Interviewer: The binder covers a patch of helical surface on its target, a bacterial four-helix bundle protein.

The target sequence is MKDFRELKCWQACRELQLFVVKKVVPLLPKEEKYRLVDQIVRAARSTTANIAEGYGRYHYLDNAKFCSNSRGSSYEVLDRLQAARDEELISEETFKEGEVLVWDAVKITNGYMNYLKKAKDPNA

The binder, a nanobody, starts as EVQLVESGGGVVQPGGSLRLSCVASRIILDGGTMAWYRQTPGNQRDWLATITLANSEVYADSVKGRFTVSRDNAKNTVYLQMNSLRPEDTALYYCRDTINSYWGQGTLVTVSS

Co-folded model of the target and the binder:
């Protein structure tokens, strides 16, 4: 594997990030620009950034720690989407689309982390 | 330079089935998240279904259980299988590439006796 952009977990996080930026943010009120918009965009961008940084680490366990941070940011996106839904800023259907993208990111990141943890000692 | 081309629309009786196709022309990359919408005259486009990069599916309540989205990445094609069609399903059906926000031209589905 030559590039973190080939990682399925990065690709799933990228889909989530683009969904947030291109579909969710335009639905949010201008008053939320420095509040909910800022929070959800930062969380969404952290999902991909942490995967990329982890990929740059020599040690698989260091990589896995960054992947864990990415997963935490995916949960933060879900929480912010839930807040947007509860405050009636997005439709239930928009929430459903976002939720499935979050669970894709979480599930695929978990799979990659399991690979990294299992490979730790046998290859030393 | 991305084009999406829907096909498979036509006239069908109530209770019938159709399969719509959406082919991504001039997109070389593997398909990302793709969605199906429909539109009746004078109304906004209504979301129907989304298939993610990971092949997870989500449906609008109005079509859940009757419509199925699927993908064949080797053909750069997304499908919408529509079963148990009703007159209210009559609409222009579109696919959309979520990443690039491109729309296709639409394919017409008419459900009438």

With each chain numbered sequentially, how do they meet?

Designer: The binder's CDR1 and CDR3 lie by the target's Glu15, Leu18 and Lys22, while CDR2 reaches from Gln11 across to Glu97, Leu101 and Asp104. Framework residues meet the target's Lys23, Glu93 and Lys96. All structures and binding effects here are model predictions, not experimental findings.

Interviewer: With glycine in place of the binder's Asp30, is the predicted result stronger or weaker?

Designer: Neither; it is comparable. This CDR1 position makes no lasting contact with the target either way, and the parent sequence stays.

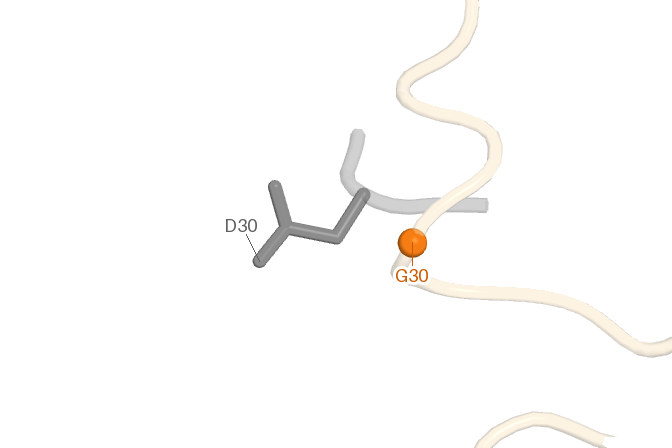
Glycine in place of Asp30, with no target residue near enough to draw; close-ups show old side chains in gray, new ones in orange and target residues in blue. Only one of the repeated predictions is pictured each time, with dashes for its possible hydrogen bonds; the text goes by what most predictions agree on, which may be fewer bonds.

Interviewer: Would alanine in place of Val58, in CDR2, be a step backward?

Designer: No, a predicted step forward. Valine rests against the target's Lys96 and Glu97, whereas alanine meets Val100. The binder's Thr50 also settles against Val100, and its Tyr37 takes over a hydrogen bond to Glu97, though its Ser56 loses one to Asp104. The smaller side chain may let the surfaces seat better. This mutant becomes the parent sequence.

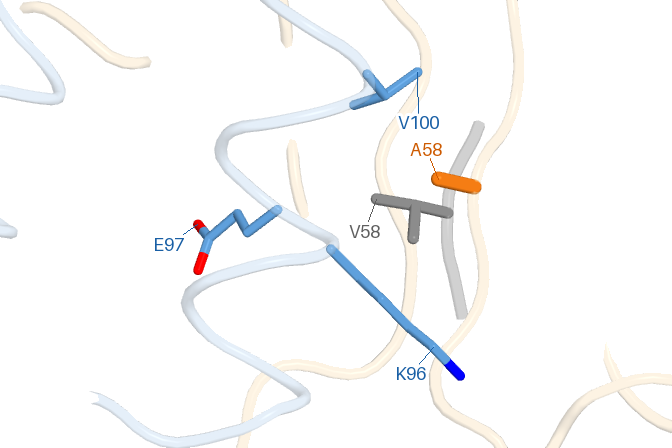
Alanine in place of Val58, with the target's Lys96, Glu97 and Val100.

Interviewer: Would you expect phenylalanine in place of Leu53, serine in place of Glu57 and isoleucine in place of Thr98 to loosen the hold?

Designer: Yes, the modelled hold loosens. In this parent sequence, CDR2's Leu53 nestles among the target's Lys8, Gln11, Ala12 and Ile108. Phenylalanine gives up Lys8 and Ile108 and adds Glu15. Position 57 only grazes the target either way, while position 98, in CDR3, trades Glu15 for Phe19 and Glu97. No one substitution can be blamed from this mutant alone.

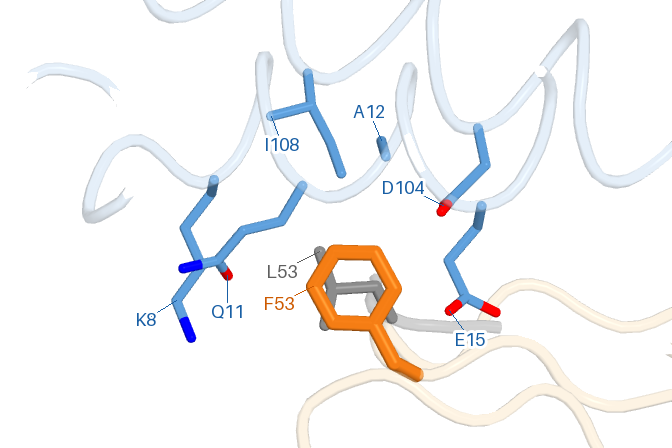
Phenylalanine in place of Leu53, with the target's Lys8, Gln11, Ala12, Glu15 and Ile108.

Interviewer: Does a mutant with threonine in place of Ser56, glutamine in place of Ala58 and valine in place of Thr98 hold on more tightly?

Designer: Seemingly not; its predicted grip loosens. Thr56 leans on the target's Val100, which serine only brushes. Gln58 keeps Val100, adds Lys96 and hydrogen-bonds to the target's Glu99, while Val98 loses Glu15. Extra contacts evidently guarantee nothing, and these don't explain the decline.

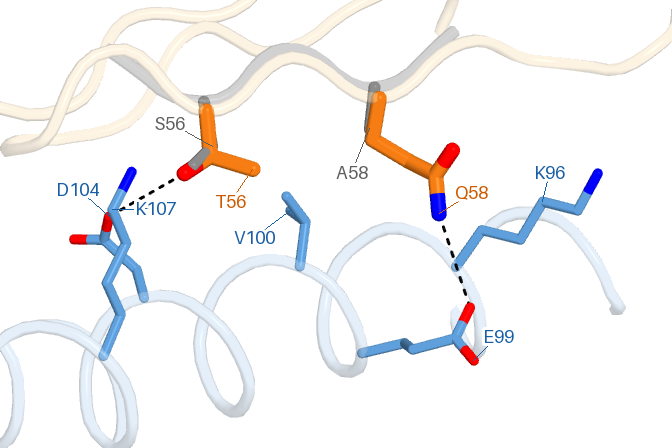
Glutamine in place of Ala58 and threonine in place of Ser56, with the target's Lys96, Glu99, Val100 and Asp104.

Interviewer: Do arginine in place of Thr33, valine in place of Leu53 and arginine in place of Ala54 make a weaker binder?

Designer: Yes, far weaker in the prediction, and the pose shifts. CDR1's Thr33 hydrogen-bonds to the target's Glu15 through side chain and backbone, and touches Leu101. Arg33 loses all that and lies near the target's Lys23, another positive charge. Val53 touches only Glu15, and Arg54 loses alanine's backbone hydrogen bond to Asp104. Bulk and charge may both contribute.

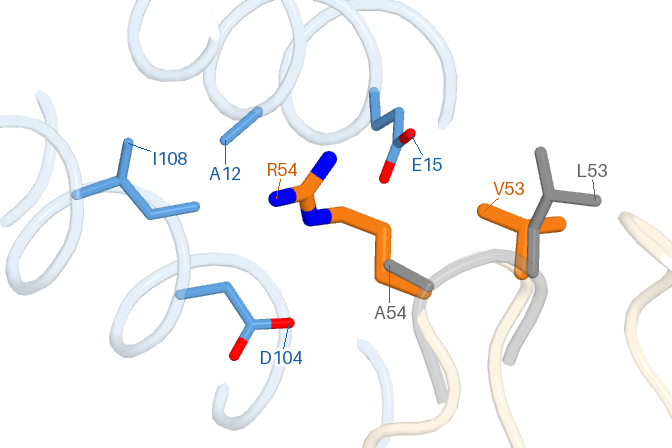
Valine in place of Leu53 and arginine in place of Ala54, with the old binder laid onto the new pose beside the target's Ala12, Glu15, Asp104 and Ile108.

Interviewer: Classify phenylalanine in place of Leu53, on its own, as affinity-enhancing, affinity-reducing or neutral.

Designer: Affinity-reducing, as computed. The ring keeps all of leucine's target partners and adds Glu15, so the contacts offer no clear cause. Perhaps a flat, rigid ring fits less comfortably in this parent sequence.

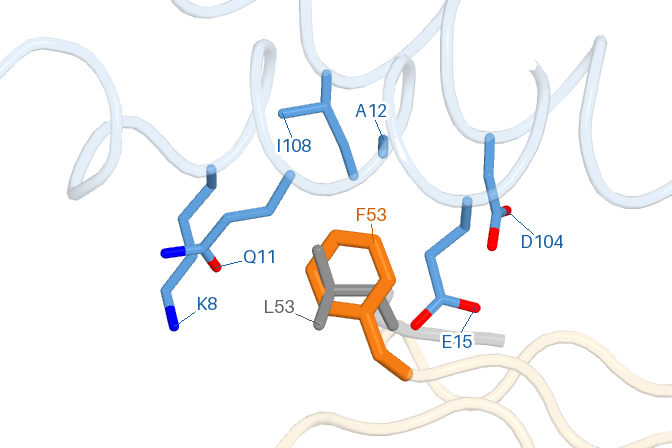
Phenylalanine in place of Leu53, with the target's Lys8, Gln11, Ala12, Glu15 and Ile108.

Interviewer: With tyrosine in place of Leu53, is the predicted result stronger or weaker?

Designer: Much weaker. Tyrosine hydrogen-bonds to the target's Gln11 and keeps Ala12 and Ile108, but loses Lys8. Its hydroxyl adds length and polarity, which may cost more than the new bond repays.

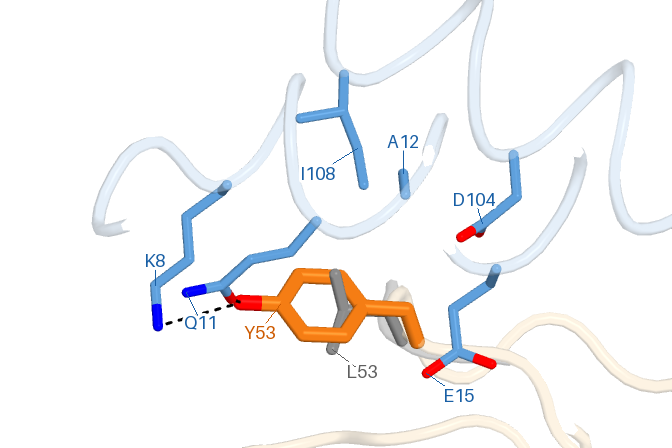
Tyrosine in place of Leu53, with the target's Lys8, Gln11, Ala12 and Ile108.

Interviewer: Would isoleucine in place of Thr52, in CDR2, be a step backward?

Designer: Yes, predicted binding worsens greatly. Threonine sits against the target's Val100 and Asp104 and hydrogen-bonds to the latter. With isoleucine no reliable pose emerges, so there are no new contacts to interpret. Crowding is one possibility.

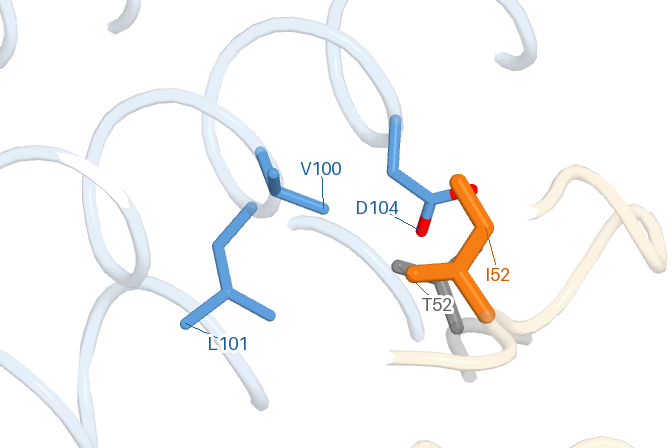
Isoleucine in place of Thr52, with the target's Val100, Leu101 and Asp104.

Interviewer: Would you expect tyrosine in place of Thr33 to loosen the hold?

Designer: Yes, the modelled hold loosens sharply. Tyrosine still touches the target's Glu15 and Leu101, but the hydrogen bonds to Glu15 vanish, as does the one from the backbone of the binder's Ile99 to the target's Lys22. The large ring may disturb the neighboring loops.

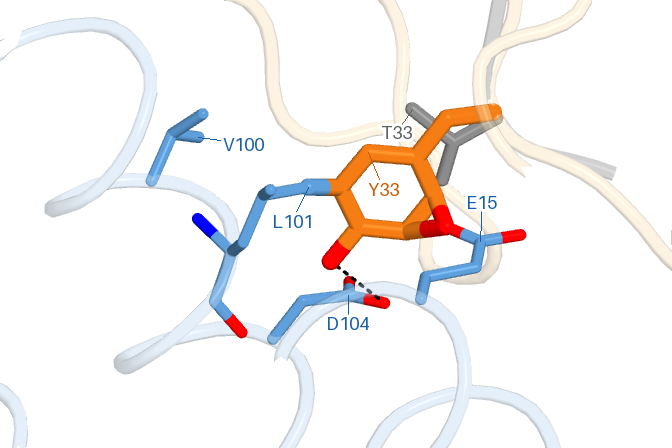
Tyrosine in place of Thr33, with the target's Glu15 and Leu101.

Interviewer: Does a mutant with tryptophan in place of Thr52, glutamine in place of Leu53 and glutamate in place of Thr98 hold on more tightly?

Designer: Seemingly not; its predicted grip is far looser, and it binds in a different pose. Trp52 leaves the target's Val100 and Asp104 for Leu18, Phe19, Lys22 and Lys23, and Gln53 makes only glancing contact. Glu98 forms a salt bridge with the target's Arg14, which apparently cannot make up for displacing CDR2.

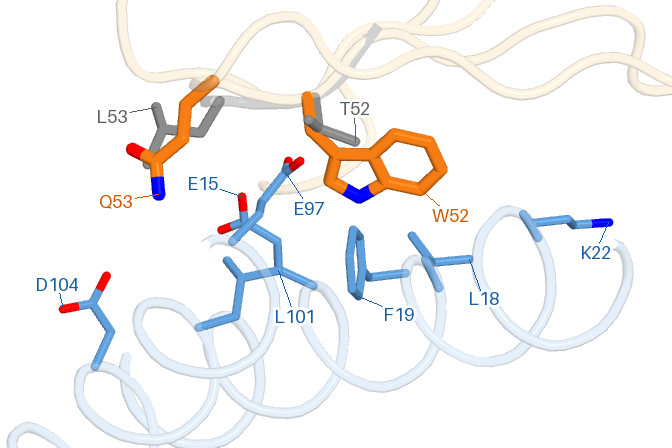
Tryptophan in place of Thr52 and glutamine in place of Leu53, with the old binder laid onto the new pose beside the target's Glu15, Leu18, Phe19, Lys22 and Asp104.

Interviewer: Does alanine in place of Thr52 make a weaker binder?

Designer: No, predicted binding is about unchanged. Alanine still touches the target's Asp104 but cannot hydrogen-bond through its side chain. The binder's Ser56 bonds to Asp104 instead, and the backbone of its Ala54 bonds to the target's Lys107. Small size may therefore matter more here than the hydroxyl. The parent sequence keeps threonine.

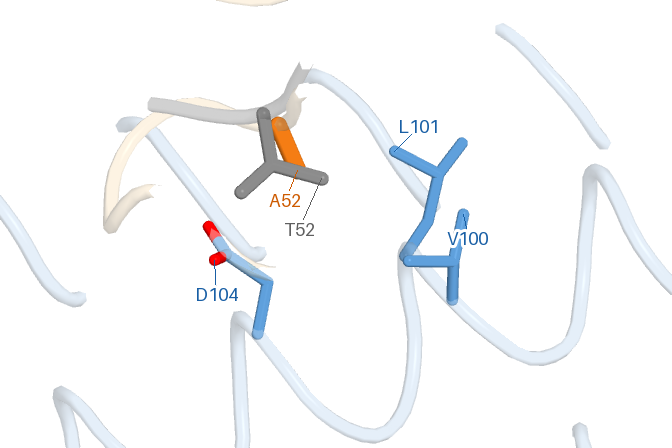
Alanine in place of Thr52, with the target's Val100, Leu101 and Asp104.

Interviewer: Classify arginine in place of Thr98 as affinity-enhancing, affinity-reducing or neutral.

Designer: Affinity-reducing, in the model. Threonine lies against the target's Glu15, but arginine finds no stable partner despite its complementary charge. The target's nearby Arg14 might discourage it.

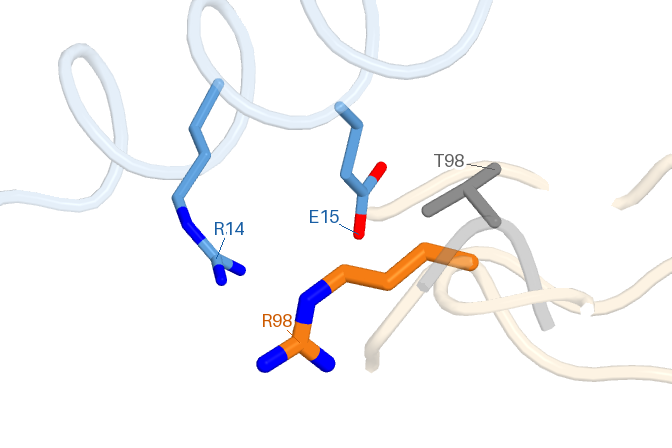
Arginine in place of Thr98, with the target's Arg14 and Glu15.

Interviewer: With asparagine in place of Thr33, is the predicted result stronger or weaker?

Designer: Much weaker. Asparagine touches the target's Glu15 and Leu101 without reproducing threonine's hydrogen bonds, though the binder's Thr98 gains one to Glu15. An unpaired amide beside a greasy leucine is plausibly costly.

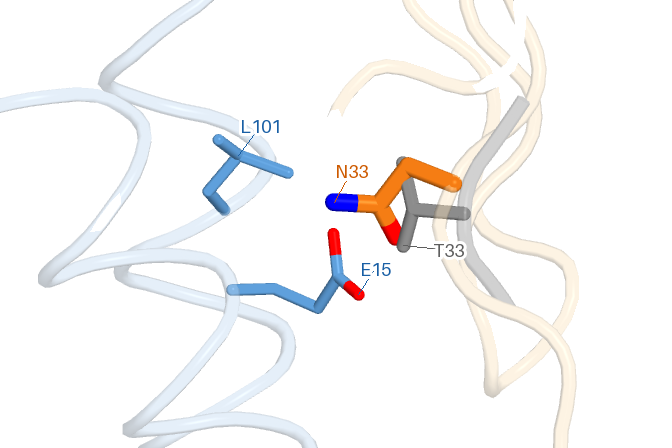
Asparagine in place of Thr33, with the target's Glu15 and Leu101.

Interviewer: Would asparagine in place of Thr52 be a step backward?

Designer: Yes, predicted binding worsens greatly, and no trustworthy pose replaces threonine's fit against the target's Val100 and Asp104. Larger residues fare badly here whether polar or greasy, while alanine is tolerated, which suggests limited room.

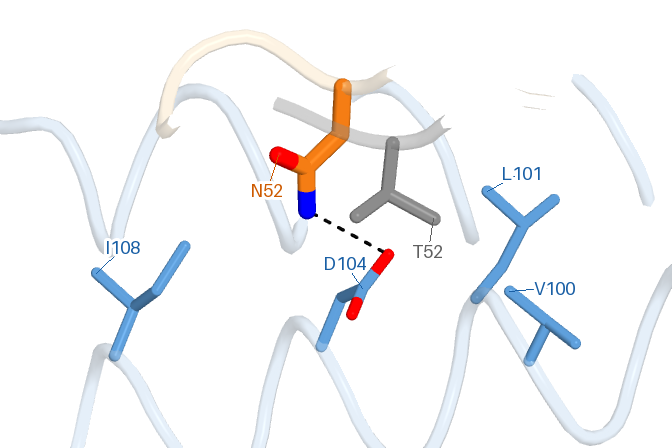
Asparagine in place of Thr52, with the target's Val100, Leu101, Asp104 and Ile108.

Interviewer: Would you expect glutamate in place of Leu53 to loosen the hold?

Designer: Yes, the computed hold loosens severely. Leucine's packing against the target's Lys8, Gln11, Ala12 and Ile108 disappears, and the new negative charge sits near Asp104. Lost packing and repulsion probably compound each other.

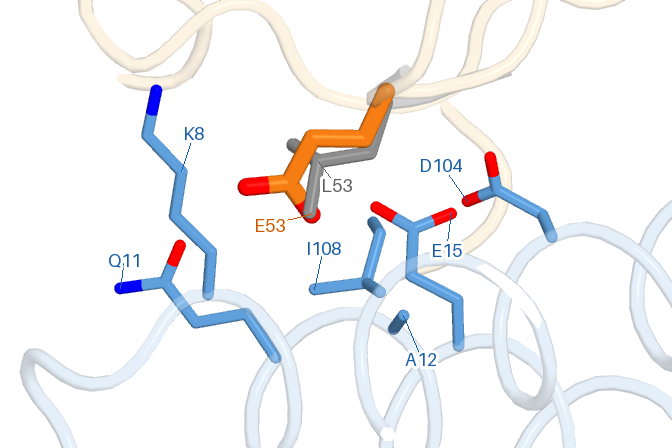
Glutamate in place of Leu53, with the target's Lys8, Gln11, Ala12, Asp104 and Ile108.

Interviewer: Does a mutant with leucine in place of Thr33, phenylalanine in place of Leu53 and leucine in place of Ile99 hold on more tightly?

Designer: Seemingly yes, by the prediction, and it becomes the parent sequence. Leu33 gives up the hydrogen bonds to the target's Glu15 but packs against Phe19 and Leu101. Leu99, in CDR3, exchanges a backbone hydrogen bond to Lys22 for contact with Leu18 and Phe19. Phe53 leaves Lys8 and Ile108 and covers Gln11, Ala12 and Glu15. Burying the target's hydrophobic patch may outweigh the lost bonds. Phenylalanine alone is unfavorable and neither leucine appears separately, so the credit belongs to the combination.

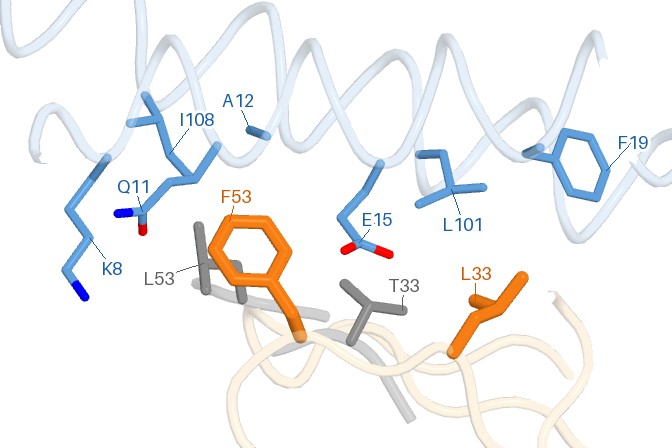
Phenylalanine in place of Leu53 and leucine in place of Thr33, with the target's Gln11, Ala12, Glu15, Phe19 and Leu101.

Interviewer: Do serine in place of Leu29, glycine in place of Asp30 and threonine in place of Glu57 make a weaker binder?

Designer: No, predicted binding is about the same. Position 29 stays clear of the target, Gly30 just brushes its Arg14 and Glu15, and position 57 skims its Val100 as before. These positions seem peripheral, and the parent sequence stays.

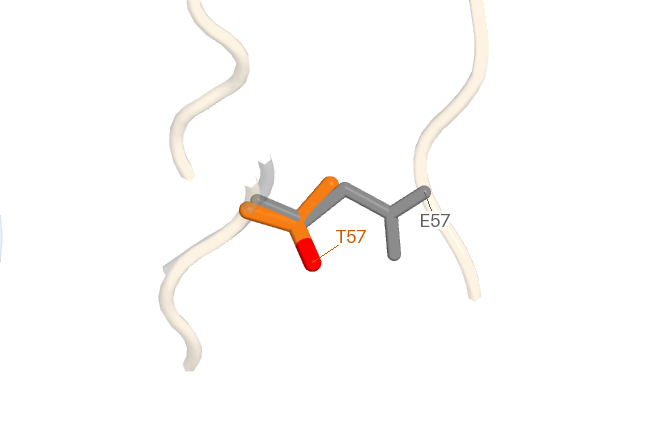
Threonine in place of Glu57, with no target residue near enough to draw.

Interviewer: Which design is best overall?

Designer: The one carrying Leu33, Phe53, Ala58 and Leu99. It is predicted to bind far better than the starting design, with a confidently modelled interface.

Its sequence is EVQLVESGGGVVQPGGSLRLSCVASRIILDGGLMAWYRQTPGNQRDWLATITFANSEAYADSVKGRFTVSRDNAKNTVYLQMNSLRPEDTALYYCRDTLNSYWGQGTLVTVSS

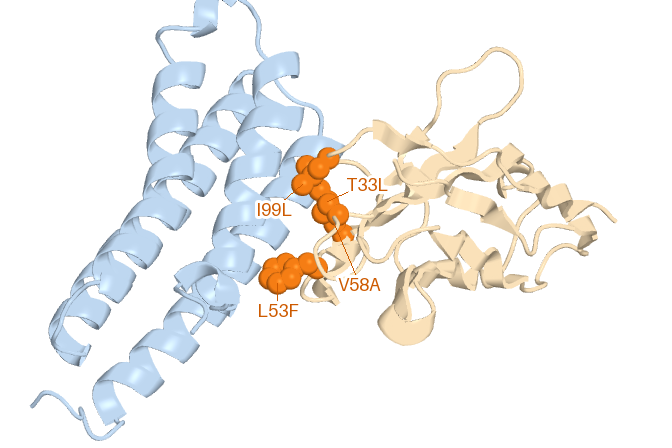
The whole final complex, with the target in pale blue, the binder in pale orange and side chains that differ from the start as orange spheres.

Interviewer: What does this target want from a binder?

Designer: The predictions favor hydrophobic cover for the target's Leu18, Phe19 and Leu101, supplied by leucines at binder positions 33 and 99. Position 53 suits a nonpolar side chain over the target's Gln11 and Ala12: leucine, or phenylalanine alongside those two leucines. Small residues are favored at 52, threonine or alanine, and at 58, alanine.

Polar contacts surround this core. The binder's Tyr37 hydrogen-bonds to the target's Glu93, its Thr50 to Glu97, and its Thr52 and Ser56 to Asp104. Its Asp61 pairs with the target's Lys96, and its Trp47 lies across that same helix.

The predictions argue against anything larger than threonine at binder position 52, tyrosine or glutamate at 53, tyrosine or asparagine at 33, and arginine at 98. They favor judging substitutions together, since a residue that hurts alone can belong to a better combination.